The target was a DUF488 domain-containing protein from Ktedonobacterales.

Target sequence: MSGRVYLLGYAAPGAAGQLEQWMADTSVVLVDIRLAARSRWMREWNKGWLVKRWGDRYVHESRLGNVNYQDRRQPIAICDLPGGLAVVTDLLSQDRSVVLLCACADESLCHRRVVAEALASLET

Starting binder sequence: QRKKKGMTQEEYNKEQLEIMKEAMKENGVSLRVRSSKGAAGSVIEVRRRRDPRRFRRFLRRLRRRRQ

This is the structural model for those sequences.
Amino acid sequence: MSGRVYLLGYAAPGAAGQLEQWMADTSVVLVDIRLAARSRWMREWNKGWLVKRWGDRYVHESRLGNVNYQDRRQPIAICDLPGGLAVVTDLLSQDRSVVLLCACADESLCHRRVVAEALASLET
Amino acid sequence: QRKKKGMTQEEYNKEQLEIMKEAMKENGVSLRVRSSKGAAGSVIEVRRRRDPRRFRRFLRRLRRRRQ
Repeated sequence: MSGRVYLLGYAAPGAAGQLEQWMADTSVVLVDIRLAARSRWMREWNKGWLVKRWGDRYVHESRLGNVNYQDRRQPIAICDLPGGLAVVTDLLSQDRSVVLLCACADESLCHRRVVAEALASLET
Repeated sequence: QRKKKGMTQEEYNKEQLEIMKEAMKENGVSLRVRSSKGAAGSVIEVRRRRDPRRFRRFLRRLRRRRQ
């Protein structure tokens, strides 16, 4: 069996609809990789709302967060990359799929790309 | 598991990922990466061997270390 990792930035157009489409598969877990699971402008992306909507299929994994998320001049620095990746790889090993959630619309500028690259580096 | 004195966070992360990769090999857990274009995001496929219990035991140590 194979699992999948999807990458989602909630500022991208259509993000909510895309998330609903992926989560229609009950094996999918929403893994929130923001250091702070909070959106100033879009309250439906606050942790409380996501927990209410998805229950135990939502996980806030702050270890995969960018410690420099408030200062764009600083390089992306993942809080605890191995510890957070252990959660993701465990889910994948259990035939689950994962949506990695962050804020930015542009994946190429977001720490989710760094996390995805780190996962890819585990390819055997 | 402990970060060595004088080691940068980047060096520590790289070392830990190599250890994780080796644990995956030893326990027959593999990832096969296929990237999609930027539209729907990346897709990573996992092929699980028959019994990943030793790998999951290793992962539990990493998860329990700290929150």

All structures and effects on binding were computed rather than measured.

## Round 1: R66L

R66L gave weaker predicted binding than the starting design, which remained the working design. Binder R66, near the end of helix 2, had only grazed target R63. The leucine variant could not be placed reliably on the target, and so slight an original contact did not explain the decline.

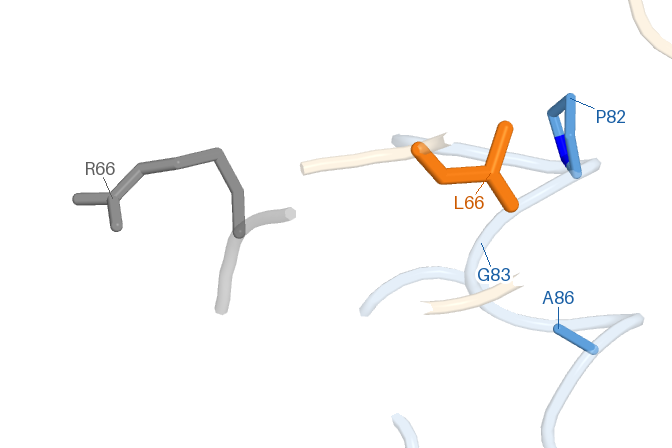
R66L overlaid on the earlier design's pose near target P82, G83 and A86, with the old side chain in gray, the new one in orange and target residues in blue. These views use one predicted model apiece and draw its polar contacts as dashes; a bond that most other predictions lack is treated as absent in the text.

## Round 2: R48I

After R48I, the binder was predicted to hold the target more tightly than the working design did, and the mutation was kept. In strand 2, the arginine had formed a salt bridge with target D95 and had both packed against and hydrogen-bonded to S93. Isoleucine gave up those polar bonds, packed against target L92 and S93, and paired its backbone with that of M1. A compact nonpolar side chain that favors strands probably suited this site better. In helix 1, binder Q9 and N13 gained hydrogen bonds to the target backbone, while L17, M20 and K21 lost some packing.

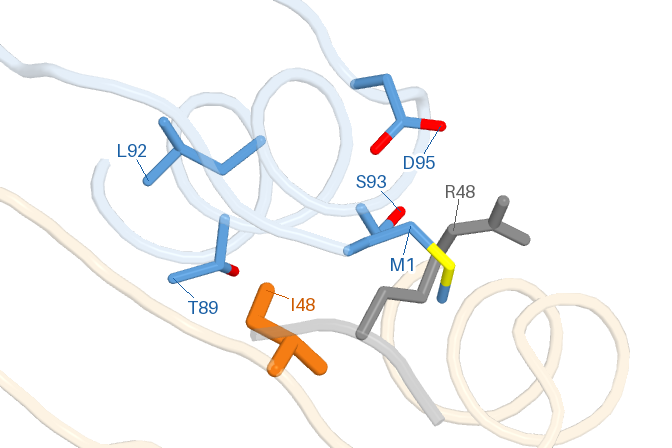
R48I with target M1, L92, S93 and D95.

## Round 3: V33R

In the V33R variant, predicted recognition of the target was far poorer, and the mutation was discarded. Binder V33, in strand 1, had rested against target A120 and E123, with a backbone hydrogen bond to the latter. No dependable binding arrangement emerged with arginine, possibly because a long, charged side chain could not fit where the small valine had sat.

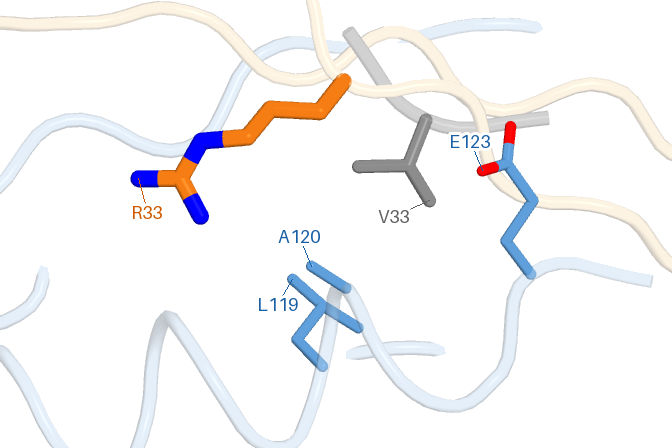
V33R overlaid on the earlier design's pose near target L119, A120 and E123.

## Round 4: L31M

With L31M installed, the design was predicted to be a superior binder and became the working design. Methionine preserved this strand 1 position's packing against target L122 and its backbone hydrogen bonds with T124, and also reached L119. Its longer, more flexible chain may have fitted the nonpolar face of the target helix better. Binder M20, M24 and R50 also gained packing against target L85, L122 and M1, respectively, while binder L17 lost target P82.

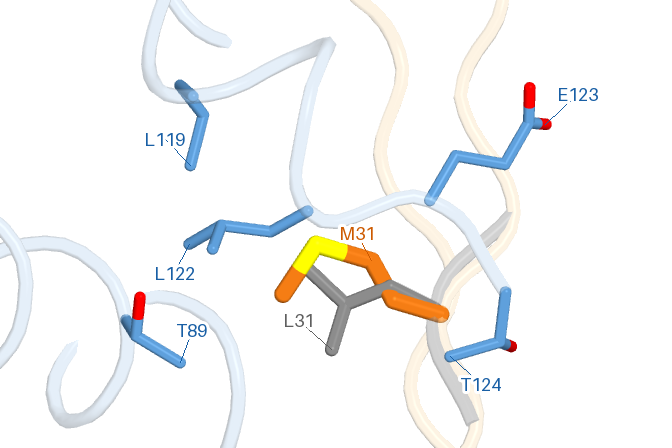
L31M with target L119, L122 and T124.

## Round 5: Q9L

Swapping in Q9L left predicted binding about the same as the working design's, and the mutation was not adopted in this round. Binder Q9, in helix 1, had touched target A77 and hydrogen-bonded to the backbone of C79. Leucine exchanged that bond for broader packing across target loop residues V67, A77, I78 and C79, and the two effects may have cancelled. Elsewhere, binder L17 regained target P82, and binder M24 lost target L122.

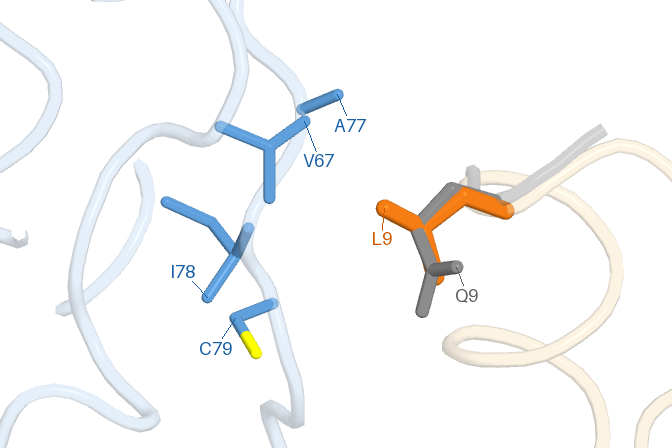
Q9L with target V67, A77, I78 and C79.

## Round 6: A23M/E45D/R66L

Against the working design, A23M/E45D/R66L gave stronger predicted binding, and all three mutations were carried forward. Binder position 23, in helix 1, had no persistent target contact before or after. In strand 2, the shorter D45 kept the salt bridge to target R4 without the glutamate's packing. Binder L66 now lay against target P82, while binder L62 lost target A86. No single mutation could be credited. Because R66L alone had been unfavorable in round 1, its effect may have depended on the surrounding sequence.

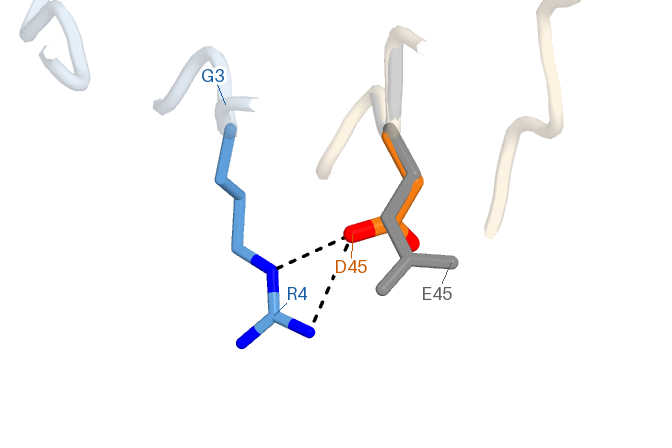
E45D with target G3 and R4.

## Round 7: M20A/A40H/F55L

After M20A/A40H/F55L, the modelled hold on the target was far looser, and the working design was retained. Binder M20, in helix 1, had packed against target P82, L85 and L122, and binder F55, in helix 2, against target T89, D90 and S93. Neither smaller replacement maintained a contact. In the binder's loop, H40 gained a hydrogen bond to target Q18 but lost the alanine's contact with W22. Removing large hydrophobic anchors from both helices was a plausible cause, although the mutations were not tested separately.

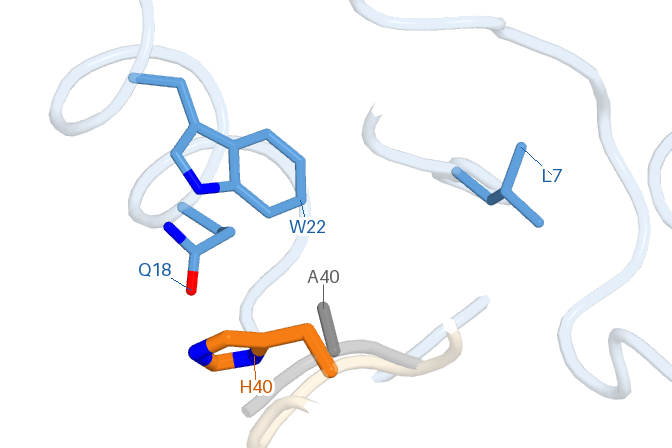
A40H with target L7, Q18 and W22.

## Round 8: I48Y/R56K

The I48Y/R56K variant showed poorer computed recognition than the working design and was dropped. Tyrosine retained the isoleucine's contacts, adding packing against target M1 and a hydrogen bond to the L92 backbone. Binder position 56, in helix 2, had no stable contact as either residue. However, binder K21 and R50 lost hydrogen bonds to target S121 and S93, and binder F55 lost target D90. The bulky ring may have disturbed its neighbors, but a contribution from R56K could not be excluded.

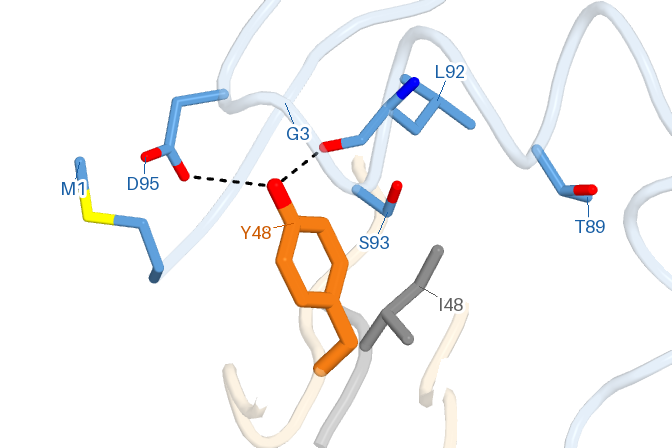
I48Y with target M1, L92, S93 and D95.

## Round 9: K21Y/S42R

With K21Y/S42R installed, the binder was expected to be inferior to the working design, and neither mutation was kept. In helix 1, tyrosine still packed against target L122 and T124 but lacked the lysine's hydrogen bonds to the backbone of S121 and E123. In strand 2, arginine replaced the serine's hydrogen bonds to target E107 with a salt bridge and touched L7. The lost hydrogen bonds, at either site or both, may have been worth more than the new contacts.

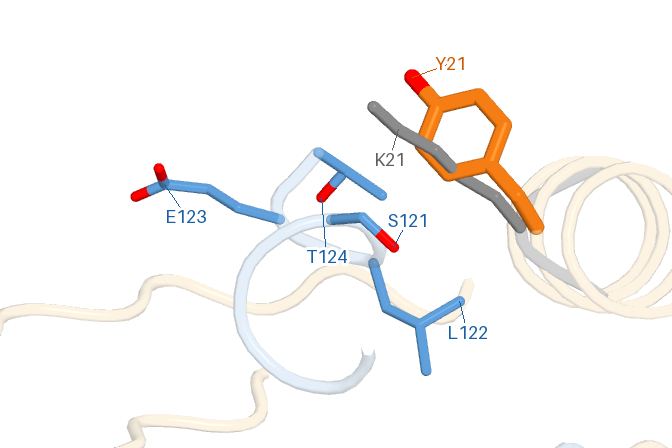
K21Y with target S121, L122, E123 and T124.

## Round 10: R47K

With R47K swapped in, the design was predicted to bind much like the working design, so arginine stayed. Both residues at this strand 2 position merely brushed target M1 and S2, and exchanging one positive side chain for another at a marginal contact presumably changed little. Nearby, binder I48 gained packing against target M1, and binder R50 lost its hydrogen bond to target S93.

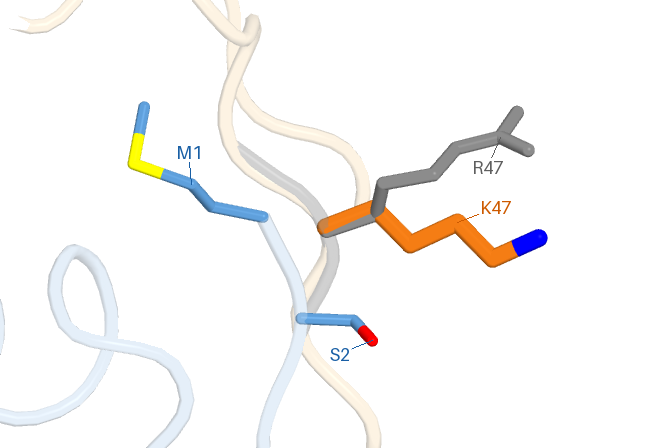
R47K with target M1 and S2.

## Round 11: Q9L/R50A

Q9L/R50A was stronger than the working design in predicted binding, and both mutations were carried forward. Binder L9 again spread across target V67, A77, I78 and C79, giving up the glutamine's hydrogen bond to the I78 backbone. In the loop after strand 2, alanine lost the arginine's hydrogen bond to target S93 and scarcely reached M1. Binder I48 gained packing against target M1, and binder N13 gained a hydrogen bond to target L81. Q9L had been neutral in an earlier background, so the gain could have reflected R50A, the pairing or the mutations adopted in between.

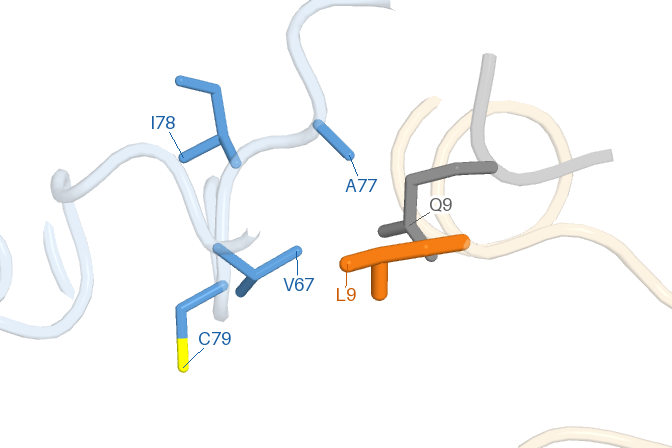
Q9L with target V67, A77, I78 and C79.

## Round 12: V43L/V46K

After V43L/V46K, the binder was computed to hold on far more loosely than the working design, and the pair was rejected. Both positions lay in strand 2. Binder L43 contacted target R4 and Y6, as valine had. Binder K46 kept the backbone pairing with target G3 and the contact with L92, and extended to V5 and L119, hydrogen-bonding to the latter's backbone. These extra contacts placed a charge among hydrophobic side chains without a salt bridge. The cost of stripping water from that charge was a likely explanation, though V43L may have contributed.

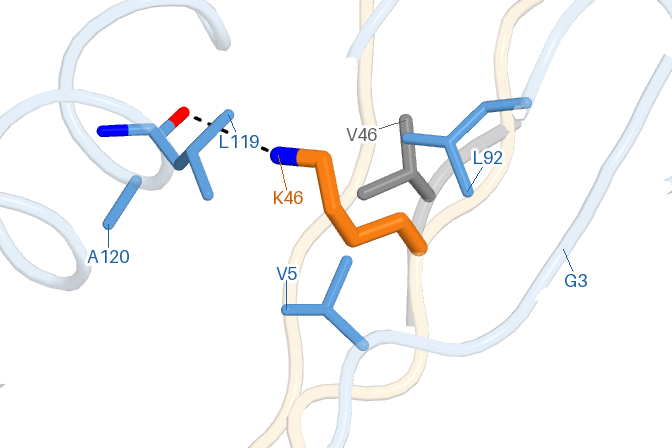
V46K with target G3, V5, L92 and L119.

## Round 13: A40Y/I44N/F55Y

In the A40Y/I44N/F55Y variant, modelled recognition was poorer, leaving the working design unchanged. Binder Y40 extended the loop's packing to target L8, A12 and A15 and hydrogen-bonded to G9. Binder Y55 exchanged packing against target T89 for hydrogen bonding. In strand 2, N44 kept its backbone pairing with target V5 but lost the isoleucine's contact with A116. Reduced nonpolar packing at binder positions 44 and 55 may have outweighed the larger footprint at 40, but the individual effects were unresolved.

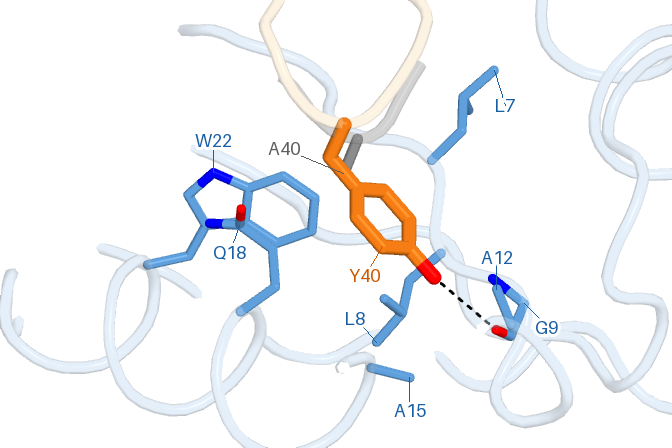
A40Y with target L8, G9, A12, A15, Q18 and W22.

## Round 14: L59Y

Installing L59Y produced a binder predicted to be about equivalent to the working design, and leucine was retained. Both side chains at this helix 2 position lay against target A86 and D90, suggesting room for a ring but no benefit from one. Binder L62 gained contact with target A86, while binder R63 lost its salt bridge to target D90.

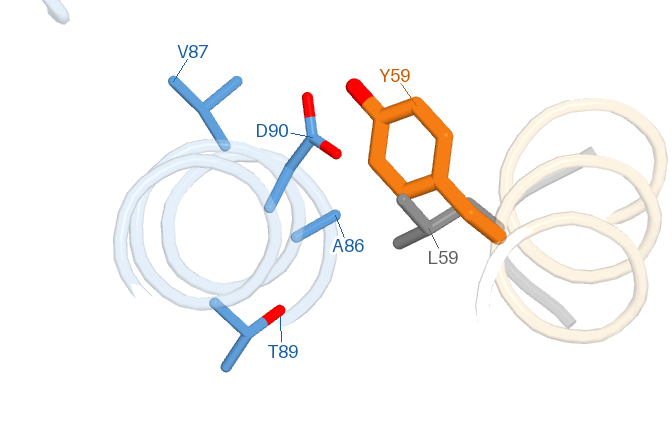
L59Y with target A86, V87, T89 and D90.

## Round 15: I48E

Swapping in I48E made for a far weaker predicted binder than the working design, so isoleucine stayed. Glutamate preserved the backbone pairing and packing with target M1 but no longer engaged L92 or S93. In helix 1, binder L17, M20 and K21 also lost contacts, despite gains at binder I44, L62 and R63. Together with the arginine and tyrosine results, this suggested that the site preferred an uncharged aliphatic side chain of moderate size.

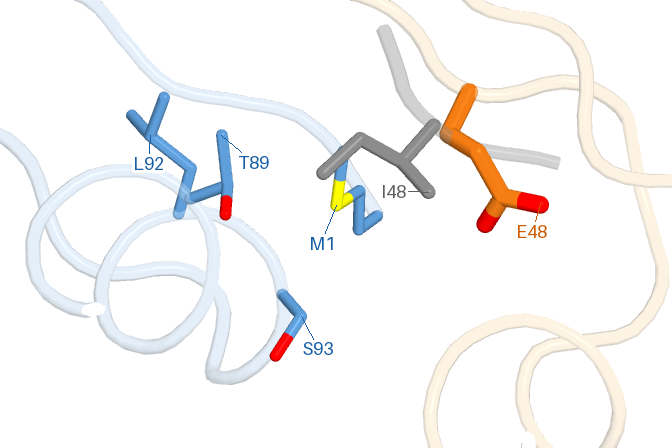
I48E with target M1, T89, L92 and S93.

## Round 16: L9A/D45G/L62R

Compared with the working design, L9A/D45G/L62R gave far weaker predicted binding and was discarded. Binder A9 lost the leucine's packing across the target loops, only skimming A77. Binder G45 lost the salt bridge and packing with target R4, and glycine may also have destabilized strand 2. In helix 2, R62 met target A86 more closely than leucine had, but binder R63 lost its salt bridge to target D90. Any of these losses could have contributed.

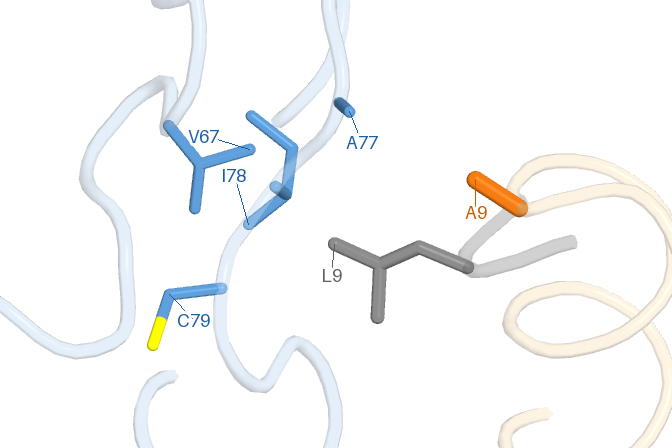
L9A with target V67, A77, I78 and C79.

## Final design and the target's preferences

The best design was that of round 11, carrying Q9L/A23M/L31M/E45D/R48I/R50A/R66L. Its interface was modelled with confidence, and its predicted binding was far stronger than that of the starting design.

Final binder sequence: QRKKKGMTLEEYNKEQLEIMKEMMKENGVSMRVRSSKGAAGSVIDVRIRADPRRFRRFLRRLRRRLQ

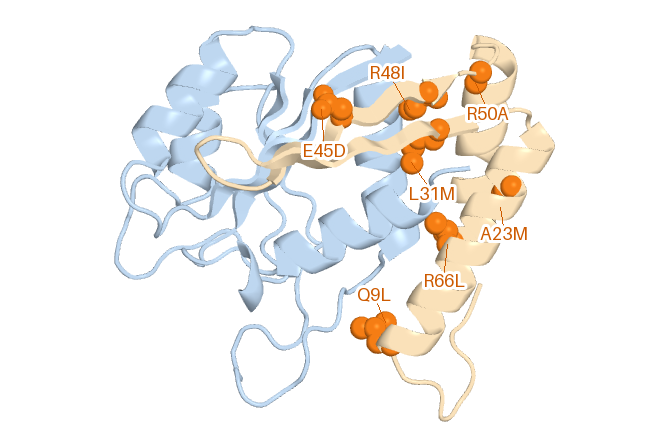
The final complex, with the target in pale blue, the binder in pale orange and side chains that differ from the start as orange spheres.

The predictions favored a binder whose strand 2 paired with the target's first strand through the backbones of I44, V46 and I48, with their aliphatic side chains against target A116, L92 and S93. Single mutations gave the clearest support to isoleucine at binder position 48, methionine at 31 beside target L122, and valine over arginine at 33.

Combined mutations suggested, less directly, a preference for substantial hydrophobic side chains at binder positions 9, 20 and 55. They also pointed to specific polar partners: binder K21 for the target backbone at S121 and E123, binder S42 for target E107, and an acidic residue at binder position 45 for target R4. Binder positions 47 and 59 tolerated the substitutions tried.

The predictions disfavored charges at the binder's nonpolar positions 33, 48 and probably 46, as well as variants that trimmed its hydrophobic anchors. Additional contacts were not sufficient in themselves, and the favored designs matched the size and polarity of each side chain to the target surface it faced.